The target is a protein from Catenulispora that contains a type IV restriction endonuclease Mrr domain; the sequence here may be a single domain of it.

Target sequence: MSDALMWSPNNGSGSEATVVEVFSKWLAEQGWELTRLPAHGDYPDIDARHPDGRRLVVEAKGFTRDSSTDLDAGYGQLLRRMKGEPATTYALVVAGTVVRFAQRVPSEVRSALGISLYTVDFTGKVALVDGSPL

The binder is a nanobody, numbered sequentially rather than by an antibody scheme.

Starting sequence: EVQLVESGGGLVQAGESLRLSCAASGSISGYEFLGWYRQPPGKQREGVAAIYGDGNIQYAESVKGRFAISKANAKNTVYLQMNSLRPEDTAVYYCKVILDFDMYWGQGTQVTVSS

Backbone model:
Amino acid sequence: MSDALMWSPNNGSGSEATVVEVFSKWLAEQGWELTRLPAHGDYPDIDARHPDGRRLVVEAKGFTRDSSTDLDAGYGQLLRRMKGEPATTYALVVAGTVVRFAQRVPSEVRSALGISLYTVDFTGKVALVDGSPL
Amino acid sequence: EVQLVESGGGLVQAGESLRLSCAASGSISGYEFLGWYRQPPGKQREGVAAIYGDGNIQYAESVKGRFAISKANAKNTVYLQMNSLRPEDTAVYYCKVILDFDMYWGQGTQVTVSS
Repeated sequence: MSDALMWSPNNGSGSEATVVEVFSKWLAEQGWELTRLPAHGDYPDIDARHPDGRRLVVEAKGFTRDSSTDLDAGYGQLLRRMKGEPATTYALVVAGTVVRFAQRVPSEVRSALGISLYTVDFTGKVALVDGSPL
Repeated sequence: EVQLVESGGGLVQAGESLRLSCAASGSISGYEFLGWYRQPPGKQREGVAAIYGDGNIQYAESVKGRFAISKANAKNTVYLQMNSLRPEDTAVYYCKVILDFDMYWGQGTQVTVSS
């Protein structure tokens, strides 16, 4: 009973782990190959490569009591990883319940920084909020 | 602490309608999420309809145009109007509410749609 309640695909409040799982599966369906990352350390939540030579670096945020601060930190995490590597793009993927915190940074600023914003909704569906489609 | 009680389930024939209710024991006016999920026989729980805290309403593709989620603030109740029911809609339906960063689930109500 309780496990079924916790397992639900992104239920609008999804944990970061659930957001990562759903988005990773969606990326794999789009032909992206996910880099294996250590469990600890200063690594992005998702690091993926496409056979066409592109790389994608993603920070994921789920719903928490501290979501307002967590979303701001997510932008900082992405900015620190922008080292000018060729063919590299950046995304922030968030649970639907916290997308409003990600949108406090105006879409024009995300565009100027090359950050795409995705949401994982309560059914587990991935949607581009704004930015470049993959 | 909020308790959620679903009602309105039952046995109906394909093409008929049902309205599910989810009564909360306390105010839901400050919600971050109001939603309905269902668990079909032998399958995992899946999202059906949701109202987010910003007022955005979303539906699973399989129910768009047939189901409608709503709420009545004065009654602290969330509703799911289910029209044009199909045998595939057979499931236990669960209400979920997120309020003050706490997640609450109802115990579920059975909906059975016969062909």

The site includes the target's loop residues Phe63, Arg65, Gly96, Thr97 and Phe122, helix residues Val99 to Phe101, and strand residues Asp121 and Lys125. All structures and binding effects here are model predictions, not experimental findings. Each step makes replacements in the template, the best design so far, and is judged against it.

## Step 1: Positions 33 and 101

Binder Phe33 in CDR1 goes to Ile, and Phe101 in CDR3 to Trp. The first rests on the target's Thr97 and Phe122, the second on its Phe63 and Arg65. The variant is classified as strongly affinity-reducing in the prediction. No reliable pose emerges, so neither replacement can be singled out.

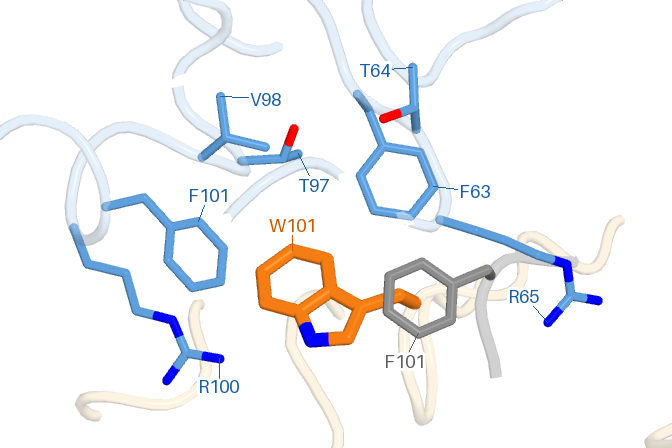
Phe101 to Trp near target Phe63 and Arg65, with the old side chain gray, the new one orange and target residues blue. Each close-up shows one of several predicted models, with close polar atoms joined by dashes; the text counts only contacts that most of the models share.

## Step 2: Positions 56, 101 and 103

The binder's replacements are Asn56 to Arg in CDR2, with Phe101 to Ile and Met103 to Gln in CDR3. Asn56 has no lasting contact, Phe101 meets target Phe63 and Arg65, and Met103 grazes target Asn11 and Ser13. Together they are a predicted gain for binding, and this variant becomes the template.

Arg56 hydrogen-bonds to the target's Gly96 backbone, Ile101 stays against its Arg65, and Gln103 brushes its Ser13. Binder Glu32 also gains a salt bridge with target Arg100. The added polar bonds may help, but no single replacement can take the credit.

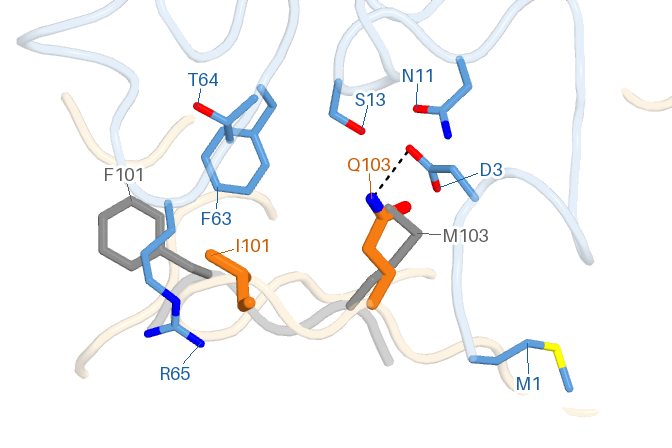
Phe101 to Ile and Met103 to Gln, with target Asn11, Ser13, Phe63 and Arg65.

## Step 3: Positions 52, 58 and 101

Binder Tyr52 goes to Leu, Gln58 to Arg and Ile101 to Phe. In CDR2, Tyr52 covers target Gly96 and Thr97 and hydrogen-bonds to the backbone of target Phe122, a residue Gln58 also touches. Ile101 meets target Arg65. The variant looks like a far worse binder in the model, which cannot place it with confidence. One possible cause is that leucine lacks tyrosine's ring and hydroxyl.

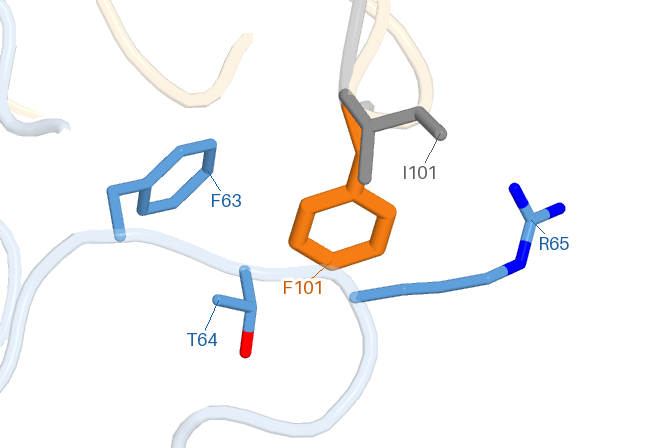
Ile101 to Phe beside target Phe63, Thr64 and Arg65.

## Step 4: Positions 33 and 59

Binder Phe33, against target Thr97 and Phe122, goes to Tyr, and Tyr59, which skims that Phe122, goes to Asn. The pair is worth a look because it severely impairs predicted binding. No dependable pose results. The added hydroxyl at 33 may lack room or a partner, though Asn59 could also be responsible.

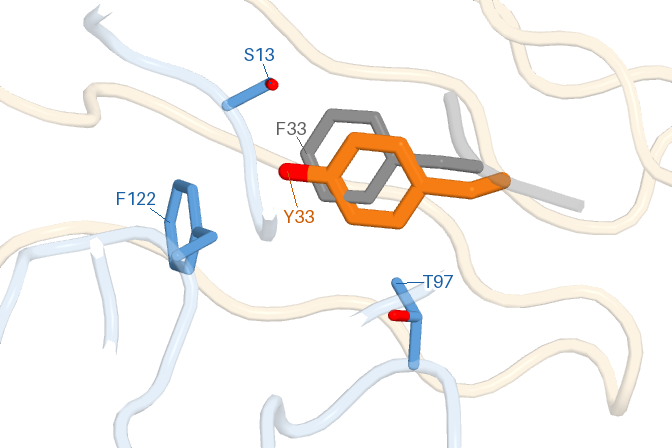
Phe33 to Tyr near target Ser13, Thr97 and Phe122.

## Step 5: Positions 33 and 52

Binder Phe33 to Tyr now accompanies Tyr52 to Lys. Both old residues contact the target's Thr97 and Phe122. When these are introduced, the predicted complex is much weaker, and its geometry is uncertain. Adding polarity and charge against a largely nonpolar patch is plausibly costly.

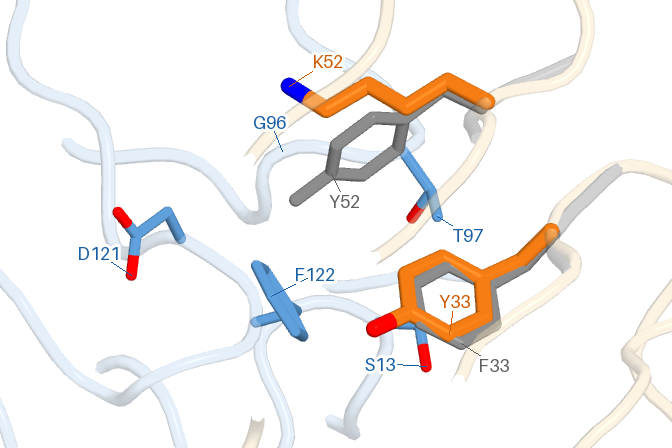
Tyr52 to Lys and Phe33 to Tyr, laid onto the template's pose, with target Gly96, Thr97 and Phe122.

## Step 6: Position 58

Binder Gln58, which lies against target Phe122, goes to Val. For this variant the predicted affinity improves, and it becomes the template.

The pose shifts, and Val58 contacts both Asp121 and Phe122 of the target. Binder Arg56 gains contact with target Val99, and binder Glu61 forms a salt bridge with target Lys125. This replacement comes alone, so it earns the credit: a compact hydrophobic group probably suits the aromatic ring better than a flexible amide does.

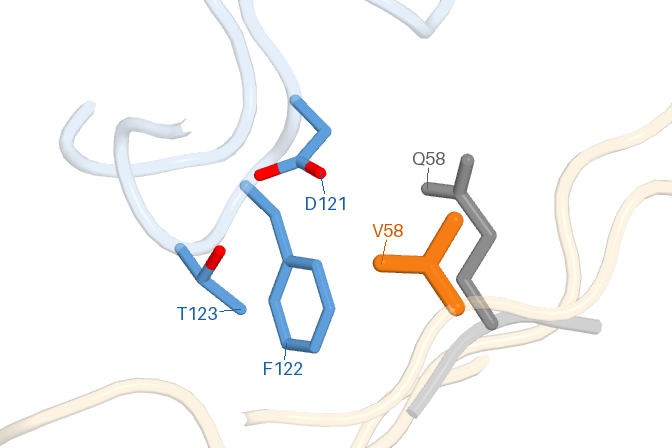
Gln58 to Val beside target Asp121, Phe122 and Thr123.

## Step 7: Position 50

Binder Ala50 in CDR2, also against target Phe122, goes to Leu. The prediction classes this as strongly affinity-reducing.

Leu50 still touches Phe122, but binder Phe33 and Tyr37 lose it, and Arg56 loses its bond to target Gly96. New contacts with the target's Asp121, Val99 and Thr97 do not compensate. The larger side chain probably crowds the space that receives the ring.

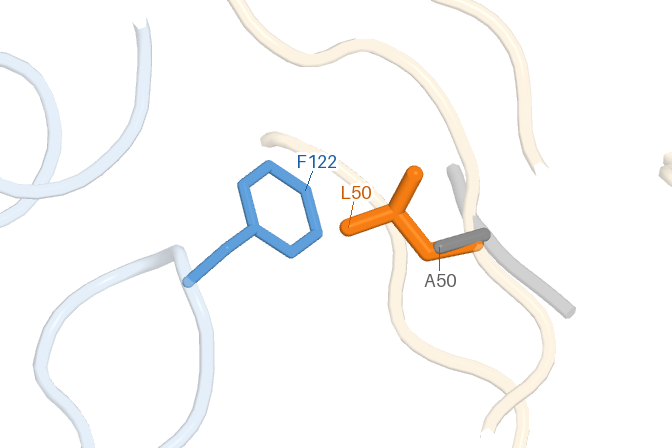
Ala50 to Leu against target Phe122.

## Step 8: Position 98

Binder Ile98 in CDR3, resting on target Phe63, goes to His. This is a large predicted loss for binding.

His98 leaves Phe63 for the target's Ser13 and Thr97. Some contacts form elsewhere, but binder Arg56 releases target Gly96 and Val99, and the salt bridge to target Lys125 breaks. A flat, polar ring seems a poor substitute for an aliphatic chain beside Phe63.

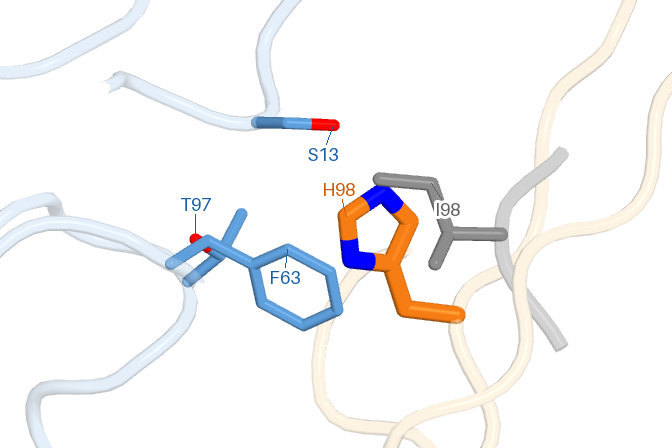
Ile98 to His among target Ser13, Phe63 and Thr97.

## Step 9: Position 56

Binder Arg56, bonded to the target's Gly96 backbone and touching its Val99, goes to Tyr. The variant looks like a far worse binder in the prediction and has no trustworthy pose. A rigid ring may not fit where a slender, flexible chain does.

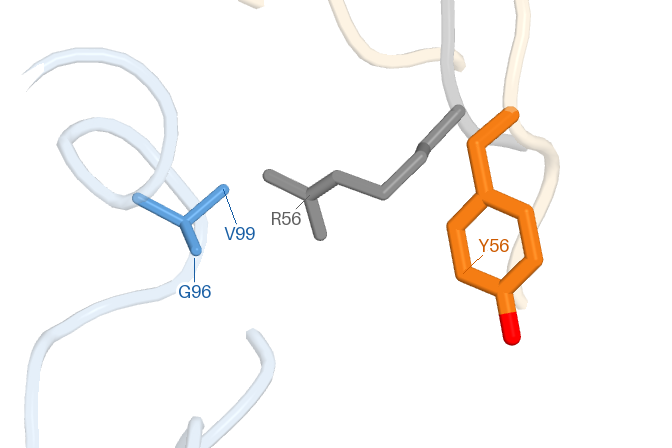
Arg56 to Tyr near target Gly96 and Val99.

## Step 10: Positions 32 and 33

In CDR1, Glu32 goes to Asn and Phe33 to Leu. Glu32 forms a salt bridge with target Arg100, while Phe33 contacts target Thr97 and Phe122. The pair deserves a look because it improves predicted binding, and it is carried into the template.

The pose shifts again. Asn32 makes only glancing contacts, and Leu33 keeps Thr97. Binder Tyr52, Asp54 and Ile98 gain target Asp121, Val99 and Thr97 respectively, while Tyr37 leaves target Phe122 and Arg56 leaves Gly96 and Val99. The smaller pair may let the binder settle better, although similar gains in step 7 show that these contacts alone are not the explanation.

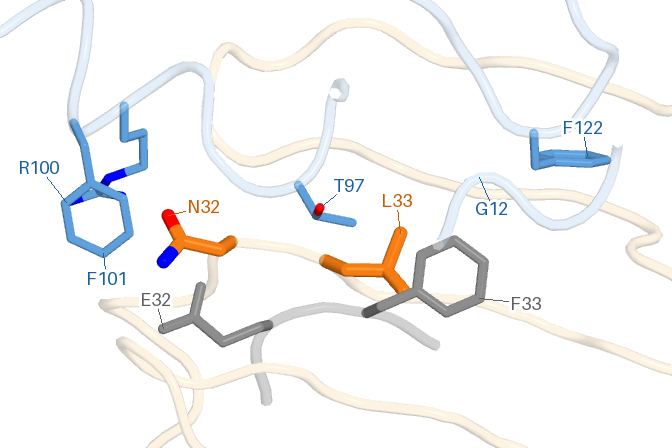
Glu32 to Asn and Phe33 to Leu, with target Thr97, Arg100, Phe101 and Phe122.

## Step 11: Positions 52 and 100

Binder Tyr52 goes to Gly and Asp100 to Asn. Tyr52 now spans target Gly96, Thr97, Asp121 and the Phe122 backbone; Asp100 only skims target Phe63 and Phe101. With these introduced, the predicted complex is much weaker, with no settled pose. Removing the well-connected tyrosine is the likelier cause.

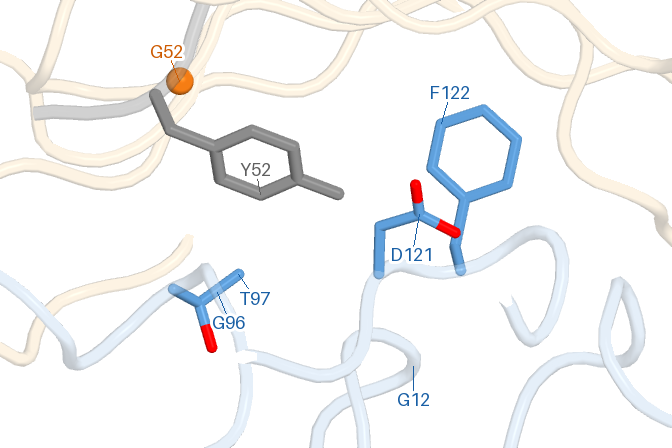
Tyr52 to Gly near target Gly96, Thr97, Asp121 and Phe122.

## Step 12: Positions 33, 54 and 59

Binder Leu33 goes to Ile, Asp54 to Tyr and Tyr59 to Phe. Leu33 touches target Thr97, Asp54 touches target Val99, and Tyr59 grazes target Phe122 and Thr123. Predicted affinity declines.

Ile33 and Phe59 keep the old contacts, while Tyr54 spreads over the target's Gly96, Val99, Thr119 and Val129 and hydrogen-bonds to Thr119. The broader interface does not explain the decline.

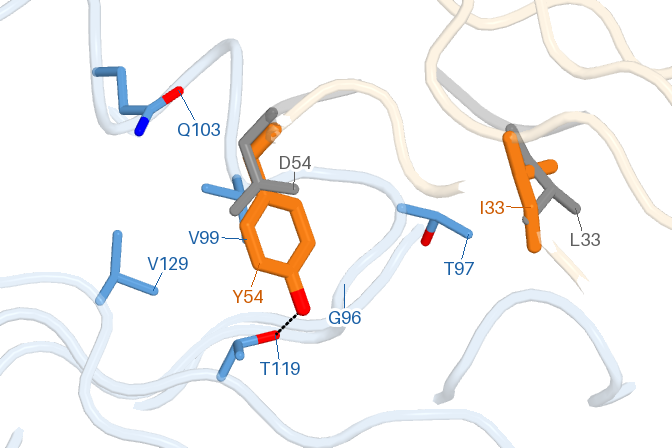
Asp54 to Tyr and Leu33 to Ile, with target Thr97, Val99, Thr119 and Val129.

## Step 13: Positions 32 and 101

Binder Asn32, lightly touching the area around target Arg100, goes to Asp. Binder Ile101, against target Arg65 and Phe101, goes to Phe. The predicted classification is strongly affinity-reducing.

Asp32 makes a salt bridge with Arg100. The new ring keeps target Phe101 but trades Arg65 for Ser67 and Ser68. Either replacement may strain the fit, and the salt bridge does not rescue it.

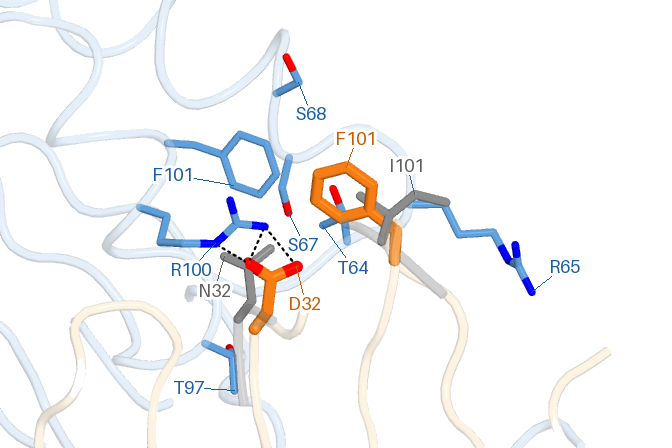
Ile101 to Phe and Asn32 to Asp, with target Arg65, Ser67, Arg100 and Phe101.

## Step 14: Positions 29 and 56

Binder Ser29 in CDR1 goes to Gly, and Arg56 to Lys. Ser29 brushes target Arg100, and Arg56 now just skirts target Thr119, Ala127 and Val129. The pair is predicted to be roughly binding-neutral, so the template stays.

Gly29 has no lasting contact. Lys56 forms a salt bridge with target Asp121, and binder Lys64 is no longer close to the like charge of target Lys125. Both look helpful, so the contacts leave the tie unexplained.

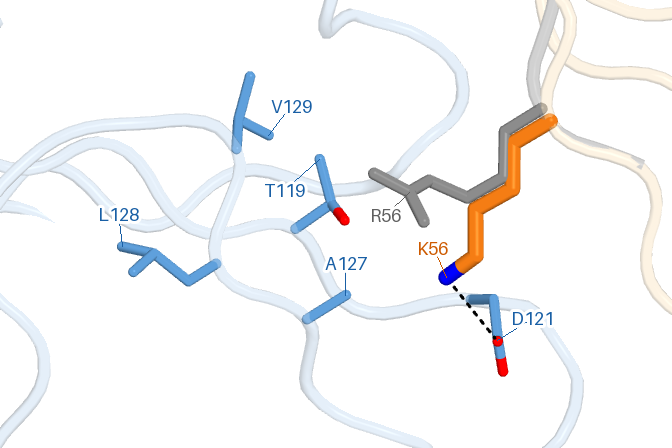
Arg56 to Lys near target Thr119, Asp121 and Val129.

## Step 15: Positions 98 and 101

Binder Ile98, on target Phe63 and Thr97, goes to Tyr. Binder Ile101, on target Arg65 and Phe101, goes to Leu. The variant looks like a far worse binder in the model.

Tyr98 keeps both partners, but Leu101 loses Arg65. Isoleucine's compact, branched shape may matter at either position.

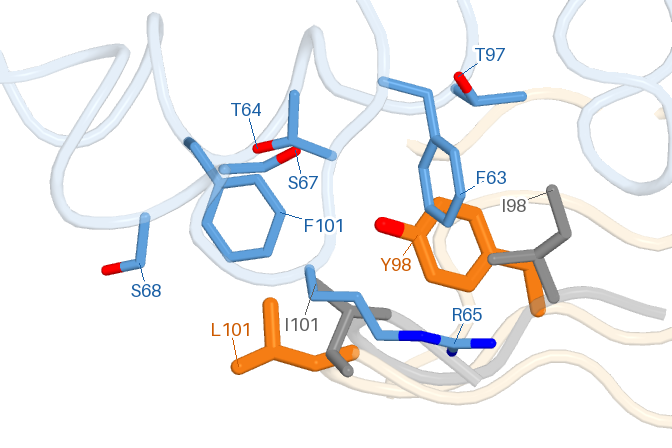
Ile98 to Tyr and Ile101 to Leu, with target Phe63, Arg65, Thr97 and Phe101.

## Step 16: Positions 29, 52 and 54

Binder Ser29 goes to Asn, Tyr52 to Trp and Asp54 to Ile. Ser29 grazes target Arg100, Tyr52 bridges the target's Gly96 and Phe122 loops, and Asp54 meets its Val99. The set is worth a look because it greatly impairs predicted binding.

Asn29 finds no stable partner, and Ile54 stays on Val99. Trp52 covers the same residues as tyrosine but lacks the bond to the Phe122 backbone, which suggests that an aromatic surface is not enough.

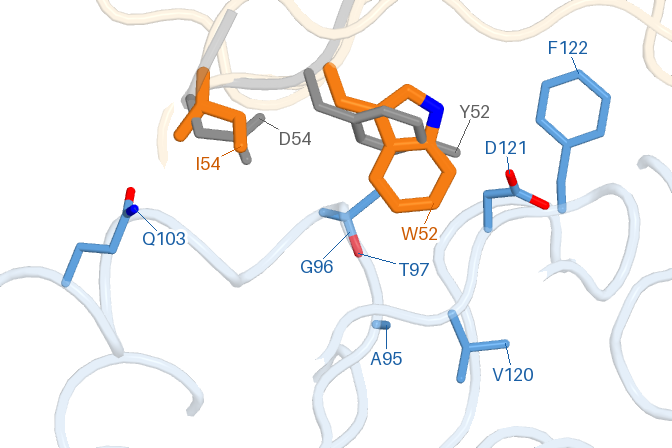
Tyr52 to Trp and Asp54 to Ile, with target Gly96, Thr97, Asp121 and Phe122.

## Step 17: Positions 53 and 54

In CDR2, Gly53, just brushing target Arg100, goes to Glu, and Asp54, on target Val99, goes to Asn. When these are introduced, the modelled complex is much weaker.

Glu53 touches Val99 and forms a salt bridge with Arg100, while Asn54 loses steady contact. Binder Asn32 and Tyr37 gain hydrogen bonds to the target's backbone. The loop may need glycine's flexibility or aspartate's charge more than these new bonds.

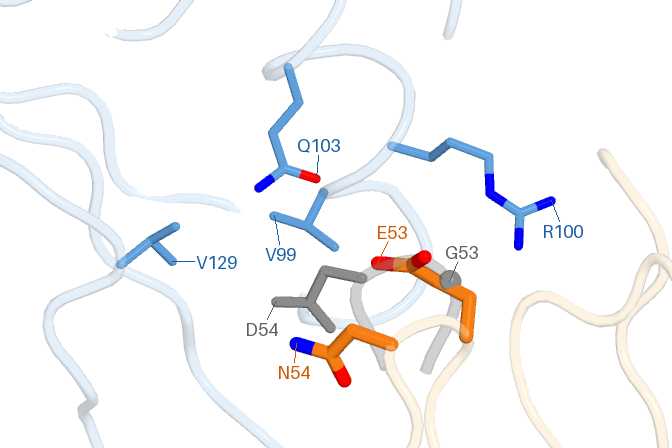
Gly53 to Glu and Asp54 to Asn near target Val99 and Arg100.

## Step 18: Positions 52 and 96

Binder Tyr52, which links the target's Gly96 and Phe122 loops, goes to Gln. Binder Lys96 in CDR3, now without a steady partner, goes to Asn. Predicted affinity declines sharply.

Gln52 retains only target Gly96, Asn96 stays unengaged, and binder Gln103 loses target Phe63. The shrunken footprint at 52 is the likeliest cause.

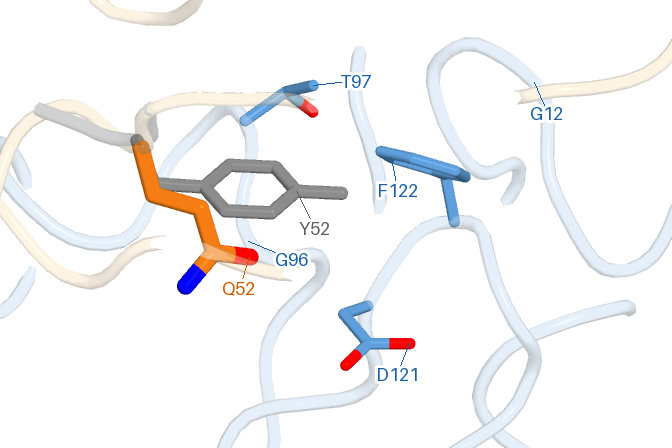
Tyr52 to Gln near target Gly96, Thr97, Asp121 and Phe122.

## What the target wants

The best design is that of step 10, carrying Asn32, Leu33, Arg56, Val58, Ile101 and Gln103. It is predicted to bind far better than the start, with a confidently modelled interface.

Final sequence: EVQLVESGGGLVQAGESLRLSCAASGSISGYNLLGWYRQPPGKQREGVAAIYGDGRIVYAESVKGRFAISKANAKNTVYLQMNSLRPEDTAVYYCKVILDIDQYWGQGTQVTVSS

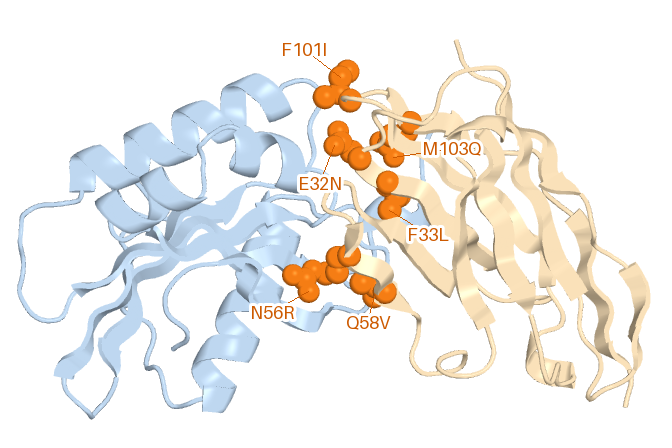
The final complex, with the target pale blue, the binder pale orange and side chains that differ from the start as orange spheres.

The predictions favor small nonpolar side chains at target Phe122: binder Ala50 and Val58, each supported by a single replacement. They favor Tyr52, whose ring covers target Gly96, Thr97 and Asp121 while it hydrogen-bonds to the Phe122 backbone. Every variant lacking it fares far worse, though always with other replacements present.

Aliphatic side chains carry much of the rest: Leu33 on target Thr97, Ile98 on target Phe63 and Thr97, and Ile101 on target Arg65 and Phe101. Asp54 rests on target Val99, and position 56 appears to accept either Arg or Lys.

The predictions disfavor added bulk at binder position 50, rings at 56 and 98 and, less certainly, Tyr at 33. They also give little reason to chase salt bridges with target Arg100: the best design does without one, and a close fit appears to matter more than extra contacts.